Q: The target is a putative host cell surface-exposed lipoprotein with an Ltp-like HTH region, from the Terrabacteria group, possibly just one domain of it.
Target sequence: METEVKEEDTIPREYKAALQKAASYAENMYMSKAAIYDQLVSEYGEGFPPEAAQYAIDNIEWNWKENALKKAQSYAETMSMSDSSIYEQLVSEHGEKFTPEEAQYAIDNLK
Starting binder, a 113-residue nanobody: QVQLQESGGGLVQAGGSLRLSCAASGNIFRIDIMGWYRQAPGKEREFVAAITLFGNTNYADSVKGRFTISRDNAKNTVYLQMNSLKPEDTAVYYCASDFGIYWGQGTQVTVSS

Predicted starting complex, target first:
Amino acid sequence: METEVKEEDTIPREYKAALQKAASYAENMYMSKAAIYDQLVSEYGEGFPPEAAQYAIDNIEWNWKENALKKAQSYAETMSMSDSSIYEQLVSEHGEKFTPEEAQYAIDNLK
Amino acid sequence: QVQLQESGGGLVQAGGSLRLSCAASGNIFRIDIMGWYRQAPGKEREFVAAITLFGNTNYADSVKGRFTISRDNAKNTVYLQMNSLKPEDTAVYYCASDFGIYWGQGTQVTVSS
């Protein structure tokens, strides 16, 4: 009996592509995990099947708190927003979609 | 993958108005912040205005009260209404998204006396 299946050989191409795109968005656009999912599945974005996008989100490893901080710094520098307004922008379902924990980390470390 | 295209620049007399547009295209679901910067010959690029997806705005002090930024989220398009134009507003105006990750090619605005 096989003790392990070689996952890279059995993973569909679109799943691997979605994961690569997720990493690019996290690195280059400082996006939240939830916003990356939206970008991956949207017909106006990457157009991946939901299962490929879910695989990407389930397998990506990233410092989401640090992304929230980078976004907060950008809002503070460019928009002169208060900490409370930045927090709201970070957590909003119609905004950056960071978790409250990630957004609070960003506010606590904003310089 | 994101492309920004400015339009609406041109020659205008002092006191006049122009409306700049910037359309975003490419594989994009949402652009959280869009803005305008400008660069006069021999000067550094400077901030003009920015607007978030939900309508929060910021303006450089030099343009407050004269310029208005707005956006049409359905079109991923940002606008800059420039009123009471002065010769010192003469510059190449650049559209930027996501705090300067993507930039347009620029559109020339020239304000004559």
């Amino acid at each position: 009996m096989e003790t392990e299946v070689k996952e890279e050989d059995t993973i569909p191409r679109e799943y691997k592509a979605a994961l690569q795109k997720a990493a690019s968005y996290a690195e280059n656009m400082y996006m939240s995990k939830a916003a990356i999912y939206d970008q991956l599945v949207s017909e106006y974005g990457e157009g991946f099947p939901p299962e490929a996008a879910q695989y990407a989100i389930d397998n990506i490893e990233w410092n989401w708190k640090e992304n929230a901080l980078k976004k907060a710094q950008s809002y503070a520098e460019t928009m002169s927003m208060s900490d409370s307004s930045i927090y709201e922008q970070l957590v909003s379902e119609h905004g950056e979609k960071f978790t409250p924990e990630e957004a609070q980390y960003a506010i606590d470390n904003l310089k | 993958q994101v492309q920004l295209q400015e339009s609406g620049g041109g020659l205008v007399q002092a006191g006049g108005s122009l409306r700049l547009s910037c359309a975003a295209s490419g594989n994009i679901f949402r652009i959280d912040i869009m803005g305008w910067y400008r660069q006069a010959p021999g000067k550094e690029r400077e901030f003009v205005a920015a607007i978030t997806l939900f309508g929060n705005t910021n303006y450089a002090d030099s343009v407050k009260g004269r310029f208005t930024i707005s956006r049409d989220n359905a079109k991923n398009t940002v606008y800059l209404q420039m009123n009471s134009l002065k010769p010192e507003d003469t510059a190449v105006y650049y559209c930027a998204s996501d705090f300067g990750i993507y930039w347009g090619q620029g559109t020339q605005v020239t304000v004559s006396s």
Where do they meet?

A: The binder's CDR1 lies near the target's Asp38, Gln39 and Tyr44, CDR2 near Met79 and His94, and CDR3 near Met29 and the helix carrying Ser74 to Thr78. Numbering is sequential along each chain, not an antibody scheme. All structures and binding outcomes here are computed, and none comes from an assay.

Q: Quick sanity check on p.Phe99Ile/p.Ile101Thr: predicted gain, loss, or wash?

A: Loss. In CDR3, Phe99 rests against the target's Ser74, Tyr75 and Thr78, while Ile101 only grazes Asn28 and Met29. The variant cannot be placed reliably. Shrinking both side chains may remove useful surface, but their effects cannot be separated. The starting design remains the running best.

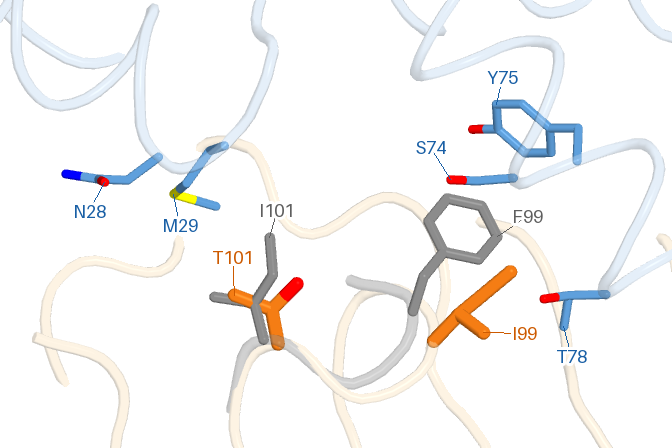
Close-up of p.Phe99Ile/p.Ile101Thr overlaid on the earlier pose, with old side chains gray, new ones orange, and target Asn28, Met29, Ser74, Tyr75 and Thr78 blue. Here and below, any dashes link polar atoms that lie close in one sampled model; only those that persist from model to model count as bonds in the text.

Q: Relative to the running best, would p.Thr57Ile be expected to raise or lower binding?

A: Neither; it would likely leave binding about unchanged. Either side chain at this CDR2 position just brushes the target's Met79, so extra hydrophobicity probably has little to work on. Thr57 stays.

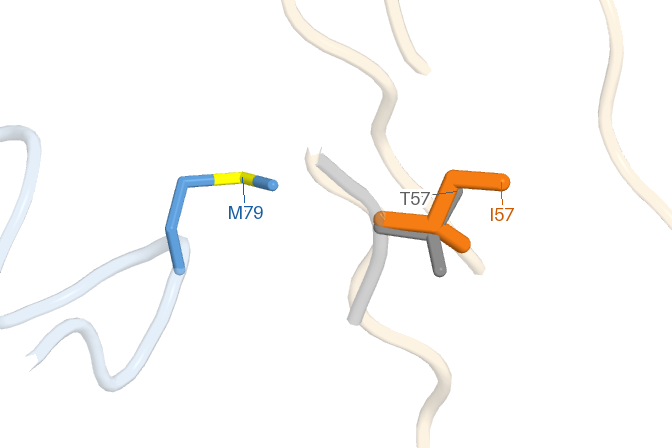
The p.Thr57Ile substitution beside target Met79.

Q: Is binding lost with p.Asn58Leu?

A: Yes, predicted binding declines, and the pose becomes uncertain. Asn58 in CDR2 hydrogen-bonds to the backbone of the target's Thr78 and lies against Met79. Leucine is similar in size but has no polar group, which suggests the hydrogen bond matters. Asn58 stays.

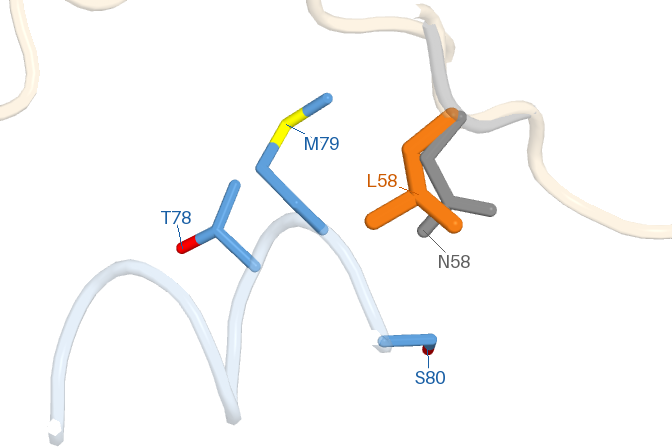
An overlay of p.Asn58Leu on the earlier pose, near target Thr78, Met79 and Ser80.

Q: Quick check on p.Phe29Tyr: gain, loss, or wash?

A: A predicted wash. Phe29 in CDR1 sits against the target's Asp38, Gln39 and Ser42, its backbone hydrogen-bonded to Gln39. Tyrosine keeps all that and adds packing and a backbone-to-backbone bond with Tyr44. The additions bring no clear benefit, and the substitution is dropped.

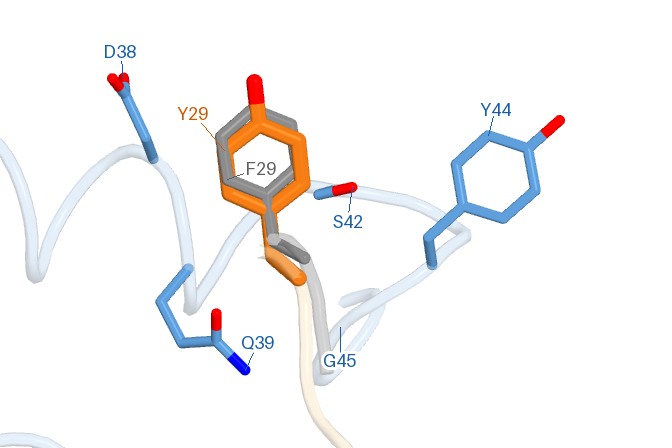
The p.Phe29Tyr substitution among target Asp38, Gln39, Ser42 and Tyr44.

Q: Would p.Phe29Ile be expected to raise or lower binding?

A: Raise it, most likely. Ile29 keeps phenylalanine's contacts and also reaches the target's Tyr44. Its neighbor Ile28 gives up a backbone bond to Tyr44 but settles against the target's Tyr25 and Met29, while the binder's Asp98 loses its packing on Met29. Since tyrosine also reaches Tyr44, the benefit may lie in how the branched side chain seats the loop. This becomes the running best.

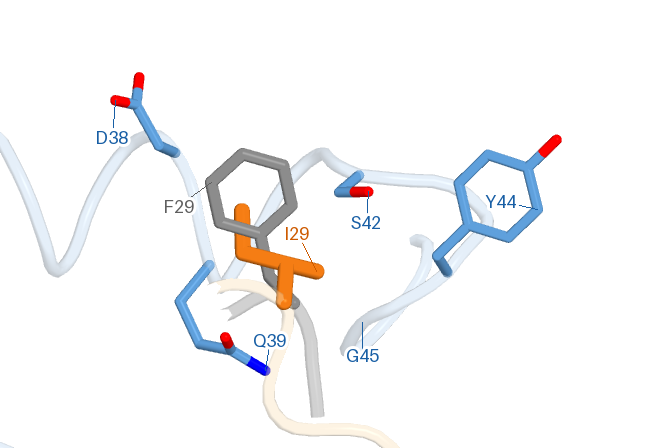
The p.Phe29Ile substitution among target Asp38, Gln39, Ser42 and Tyr44.

Q: Is binding predicted to suffer with p.Ala50Tyr/p.Ile51Val/p.Asn58His?

A: Yes, predicted binding falls sharply, with no dependable pose. All three CDR2 positions border the target's Met79: Ala50 and Asn58 press on it, and Ile51 skims it. Two new rings could crowd that methionine, and the bond to Thr78 may go, but no single cause is isolated. None is kept.

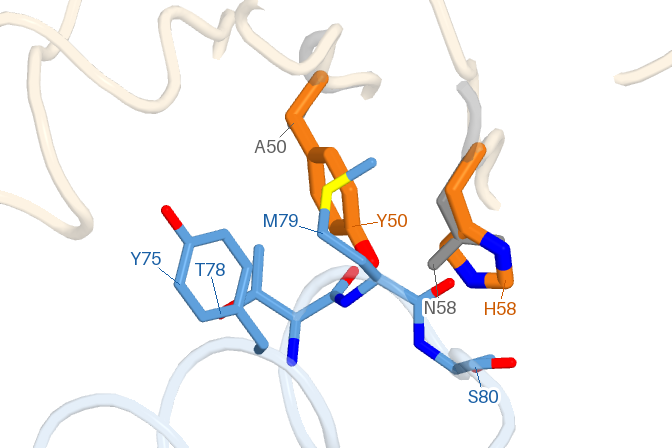
An overlay of p.Ala50Tyr and p.Asn58His on the earlier pose, near target Tyr75, Thr78 and Met79.

Q: And p.Phe54Ile: gain, loss, or wash?

A: A wash, as modelled. Phe54 in CDR2 touches the target's Gln89, Ser92 and His94, and isoleucine keeps Gln89 and His94. The binder's Arg30 also comes near the like-charged target Lys97. An aromatic ring seems optional here, but Phe54 stays.

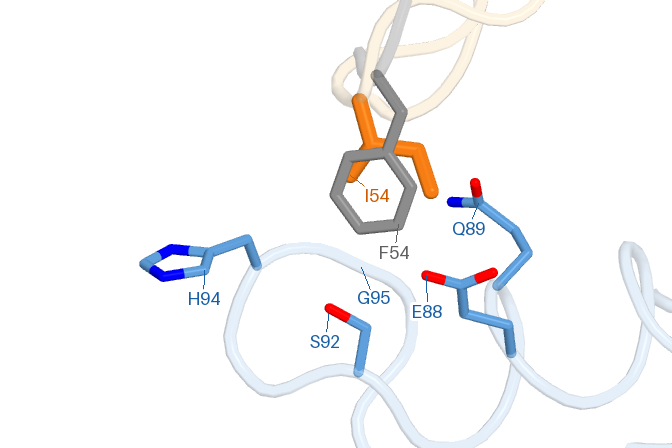
The p.Phe54Ile substitution near target Gln89, Ser92 and His94.

Q: Against the running best, is p.Asn27Met/p.Ala50Glu predicted to raise or lower binding?

A: Lower it, most likely by a lot. Asn27 in CDR1 hydrogen-bonds to the target's Glu46, touches Gly45 and bonds through its backbone to Gln39. Methionine lacks the amide, while Glu50 would put a charge where alanine meets the target's hydrophobic Met79. Either could explain why no clear pose emerges, and both are discarded.

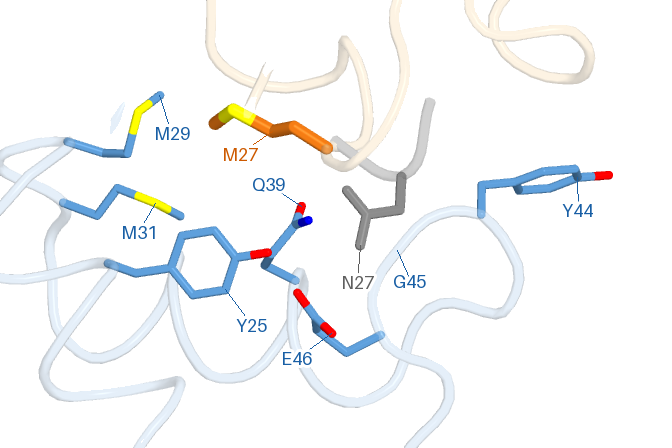
The p.Asn27Met substitution near target Gln39, Gly45 and Glu46.

Q: Is binding lost with p.Ile29His/p.Phe99Asp/p.Ile101Tyr?

A: Yes, the predicted decline is steep, and the placement is unreliable. Histidine puts a polar ring in Ile29's spot between the target's Asp38 and Tyr44. In CDR3, aspartate replaces the ring lying along the target's Ser74, Tyr75 and Thr78, and tyrosine enlarges the residue touching Met29. With two loops altered, the cause is unresolved. The running best stands.

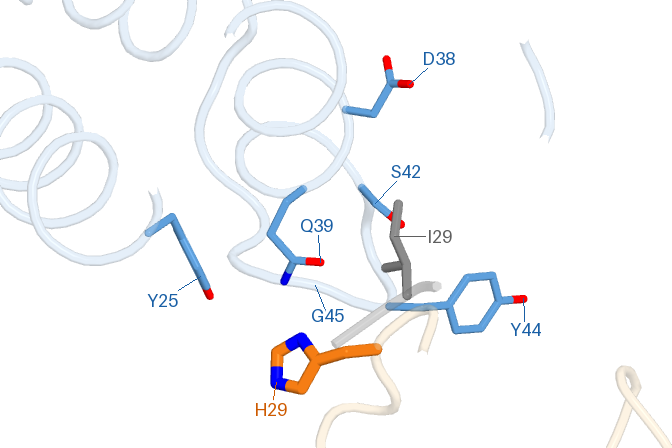
An overlay of p.Ile29His on the earlier pose, among target Asp38, Gln39, Ser42 and Tyr44.

Q: Quick sanity check on p.Ile28Asn/p.Ile33Thr: gain, loss, or wash?

A: A large predicted loss, without a settled pose. In CDR1, Ile28 covers the target's Tyr25 and Met29, and Ile33 meets Met79. Both replacements are more polar and plausibly suit those hydrophobic partners poorly, though either could dominate. The isoleucines stay.

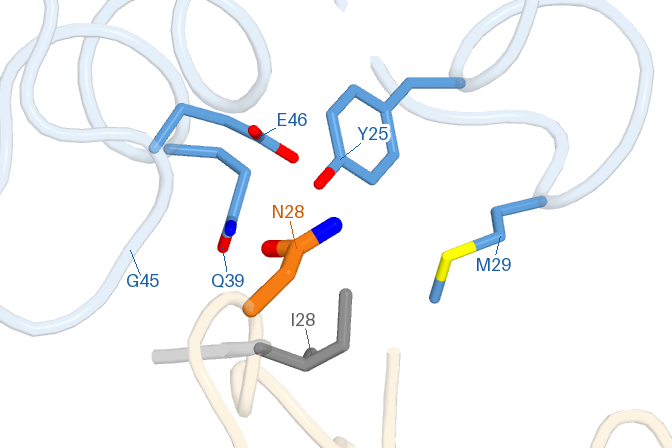
An overlay of p.Ile28Asn on the earlier pose, near target Tyr25 and Met29.

Q: Would p.Gly26Ser/p.Asn58Ser be expected to raise or lower binding?

A: Lower it, most likely. Gly26 in CDR1 grazes the target's Tyr44, whereas serine makes no lasting contact. Ser58 still touches the target's Met79 but loses the bond to Thr78. The binder's Arg30 gains a salt bridge to Asp38, yet also nears Lys97. The missing bond would fit the leucine result, although Ser26 may contribute. Neither is kept.

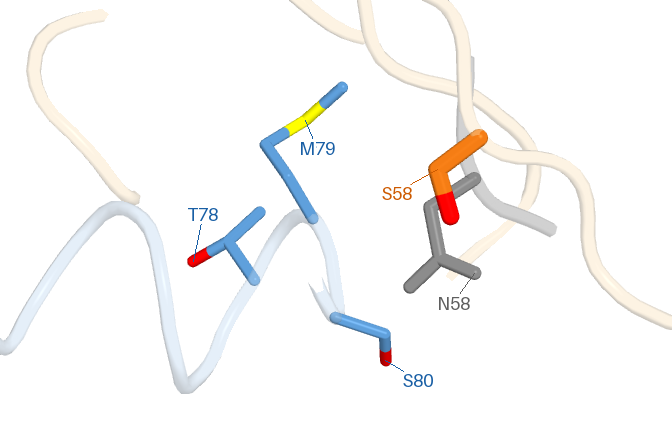
The p.Asn58Ser substitution beside target Thr78, Met79 and Ser80.

Q: Is binding lost with p.Ile29Val?

A: Yes, predicted binding drops heavily, and the binder has no well-defined position. Valine is just one carbon short of the isoleucine that touches the target's Asp38, Gln39, Ser42 and Tyr44. Since the larger phenylalanine and tyrosine are tolerated, the site may demand a minimum reach, though the contacts do not explain so large an effect. Ile29 stays.

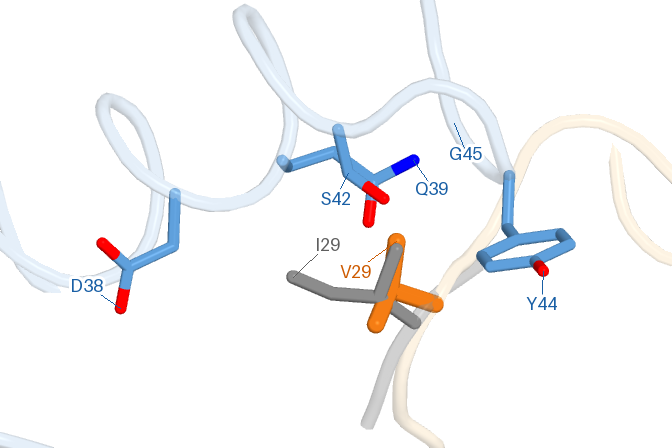
The p.Ile29Val substitution among target Asp38, Gln39, Ser42 and Tyr44.

Q: What about p.Asp32Ser/p.Thr52Ile: gain, loss, or wash?

A: A predicted gain. Asp32 in CDR1 sits against the target's Glu96, negative beside negative, whereas neutral Ser32 hydrogen-bonds to both Glu96 and Lys71. In CDR2, Ile52 keeps threonine's packing on the target's Tyr75 and Met79 and adds Met81. The binder's Ile33 gains Ser74, Tyr75 and Thr78, while Ala50 leaves Met79 and Phe54 leaves Gln89 and Ser92. Relieved repulsion and better hydrophobic packing could both help. The pair joins the running best.

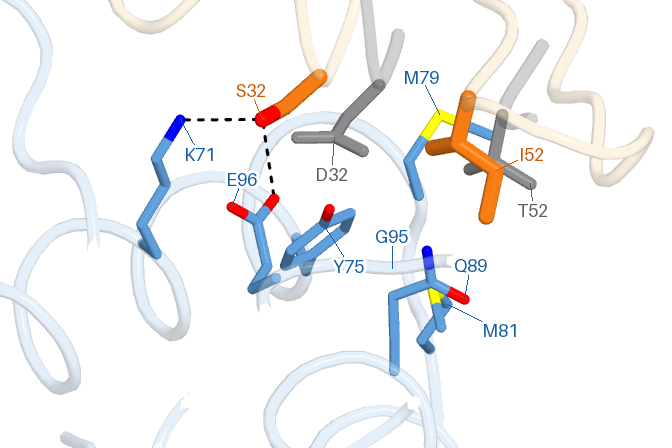
The p.Asp32Ser/p.Thr52Ile pair with target Lys71, Tyr75, Met79, Met81 and Glu96.

Q: Relative to that design, would p.Phe54Leu/p.Ile101Arg be expected to raise or lower binding?

A: Lower it, most likely by a wide margin. Phe54 now rests on the target's His94, and Ile101 on the target's Tyr30. The variant shrinks one and adds a charge at the other, and yields no trustworthy pose. The contacts do not reveal why, and this pair is dropped.

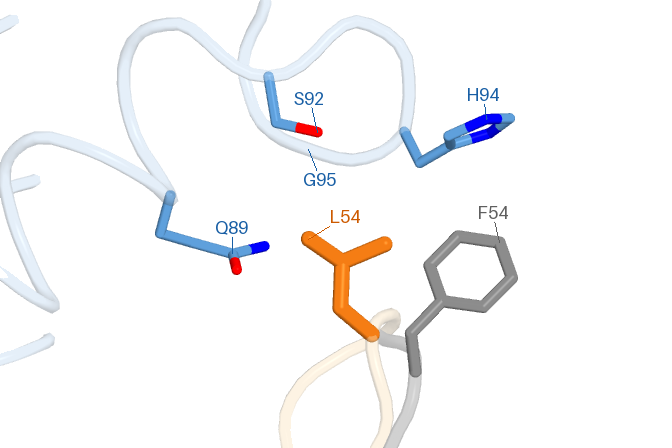
An overlay of p.Phe54Leu on the earlier pose, near target Gln89, Ser92 and His94.

Q: Is binding predicted to suffer with p.Leu53Arg/p.Phe99Asp/p.Ile101Arg?

A: No, it is predicted to improve. Leu53 in CDR2 hardly reaches the target's His94, but arginine hydrogen-bonds to its backbone. Phe99, by now against the target's Tyr30, Lys70, Lys71 and Ser74, gives way to an aspartate that keeps Ser74 and bonds to Thr78. Arg101 retains the packing on Tyr30, bonds to it, and both touches Asn28 and bonds to its backbone.

These hydrogen bonds seem to outweigh two like-charge approaches, binder Asp99 to target Glu77 and binder Arg30 to target Lys97. Asp99 and Arg101 each appear in an earlier losing combination, so context evidently matters. All three are carried forward.

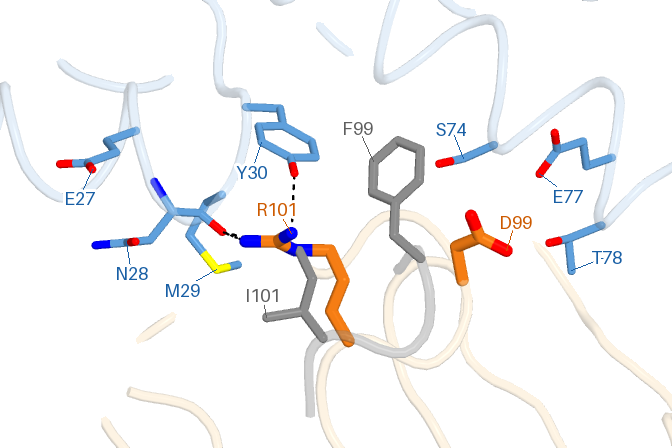
The p.Phe99Asp and p.Ile101Arg substitutions with target Asn28, Tyr30, Ser74, Glu77 and Thr78.

Q: Quick check on p.Ile31Leu/p.Ile52Thr/p.Asn56Tyr: gain, loss, or wash?

A: A modelled loss. Position 31 in CDR1 makes no persistent contact either way. Thr52 keeps the target's Tyr75 and Met79 and bonds to Gln89, and Tyr56 in CDR2 leans on Met81, which asparagine only brushes. The binder's Arg30, Ala50 and Phe54 gain contacts too, so the visible interface does not account for the decline. None is kept.

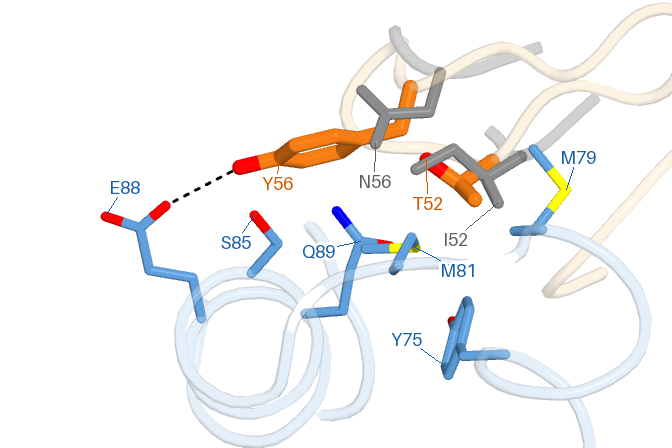
The p.Ile52Thr and p.Asn56Tyr substitutions with target Tyr75, Met79, Met81 and Gln89.

Q: Would p.Ile29Lys/p.Asp98Asn be expected to raise or lower binding?

A: Lower it, most likely severely, leaving no convincing pose. Asp98 in CDR3 only skirts the target's Met29 and Lys71, whereas Ile29 nestles against Asp38, Gln39, Ser42 and Tyr44. That position's sensitivity makes the charged lysine the likelier cause, despite the acid nearby, but it is not isolated. Both are discarded.

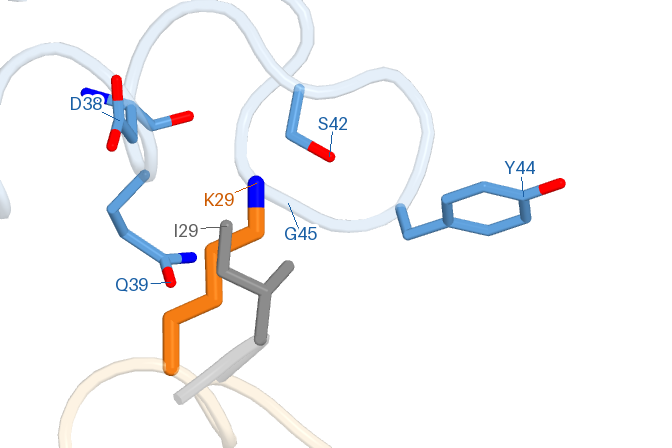
An overlay of p.Ile29Lys on the earlier pose, among target Asp38, Gln39, Ser42 and Tyr44.

Q: Is binding lost with p.Tyr102Glu?

A: No, it is predicted to be roughly preserved. Tyr102 in CDR3 bonds to the backbone of the target's Asn28 and touches Met29, while glutamate holds no stable contact. Those interactions apparently contribute little. With nothing gained, Tyr102 stays.

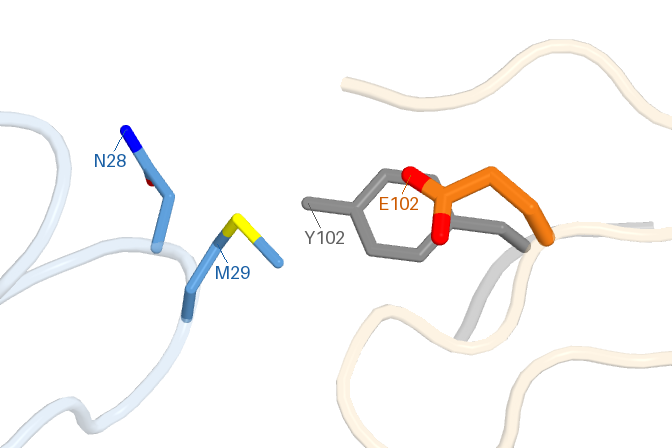
The p.Tyr102Glu substitution near target Asn28 and Met29.

Q: And p.Ile52Thr/p.Phe54Leu/p.Asn58Lys: gain, loss, or wash?

A: A predicted wash. Thr52 again adds a bond to the target's Gln89, and Leu54 extends beyond His94 to Glu88, Gln89 and Ser92. Lys58 keeps Met79 and trades the Thr78 bond for one to Ser80. Elsewhere, the binder's Arg30 and Ala50 gain contacts, while Ile33, Asp99 and Arg101 lose some packing. Gains and losses may cancel, and the running best is unchanged.

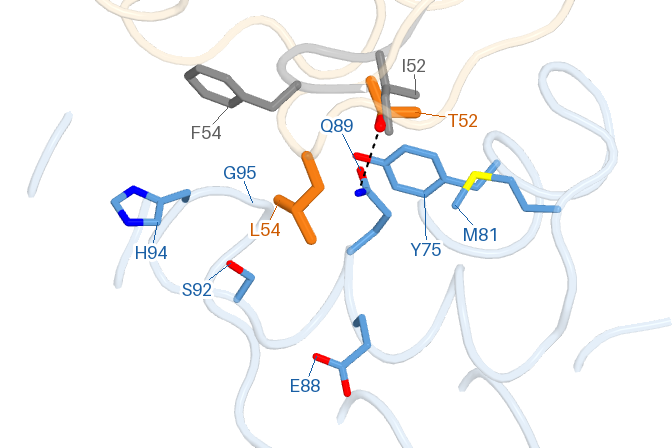
The p.Ile52Thr and p.Phe54Leu substitutions with target Tyr75, Glu88, Gln89, Ser92 and His94.

Q: Which design comes out best overall?

A: The one carrying p.Phe29Ile/p.Asp32Ser/p.Thr52Ile/p.Leu53Arg/p.Phe99Asp/p.Ile101Arg. It is predicted to bind far better than the start, with a confidently modelled interface.
Final sequence: QVQLQESGGGLVQAGGSLRLSCAASGNIIRISIMGWYRQAPGKEREFVAAIIRFGNTNYADSVKGRFTISRDNAKNTVYLQMNSLKPEDTAVYYCASDDGRYWGQGTQVTVSS

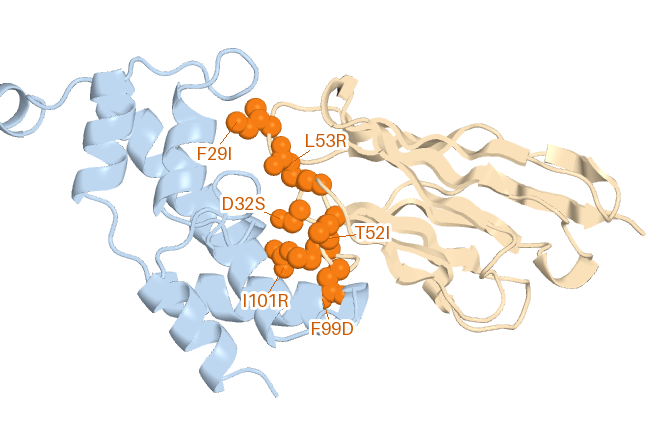
The whole final complex, target pale blue and binder pale orange, with side chains that differ from the start as orange spheres.

Q: What does this target want from a binder?

A: In CDR1, the predictions favor isoleucine at position 29 against the target's Asp38 to Tyr44 stretch, the only gain traced to a single substitution. Around it, the best design keeps Asn27 bonded to the target's Glu46, Ile28 on Tyr25 and Arg30 paired with Asp38, and has a small, neutral Ser32 between Lys71 and Glu96.

At the target's Tyr75 and Met79, they favor hydrophobic side chains at binder positions 33 and 52, flanked by a hydrogen-bonding residue at 58, with asparagine the best supported. Arg53, Asp99 and Arg101 are favored as a set, bonding to the target's His94, Thr78, Asn28 and Tyr30. Binder positions 54, 57 and 102 show some latitude.

The predictions argue against valine at binder position 29 and leucine at 58. From combined substitutions only, they also discourage histidine or lysine at 29, polar residues at 28 and 33, an acid at 32, and bulk or charge at 50.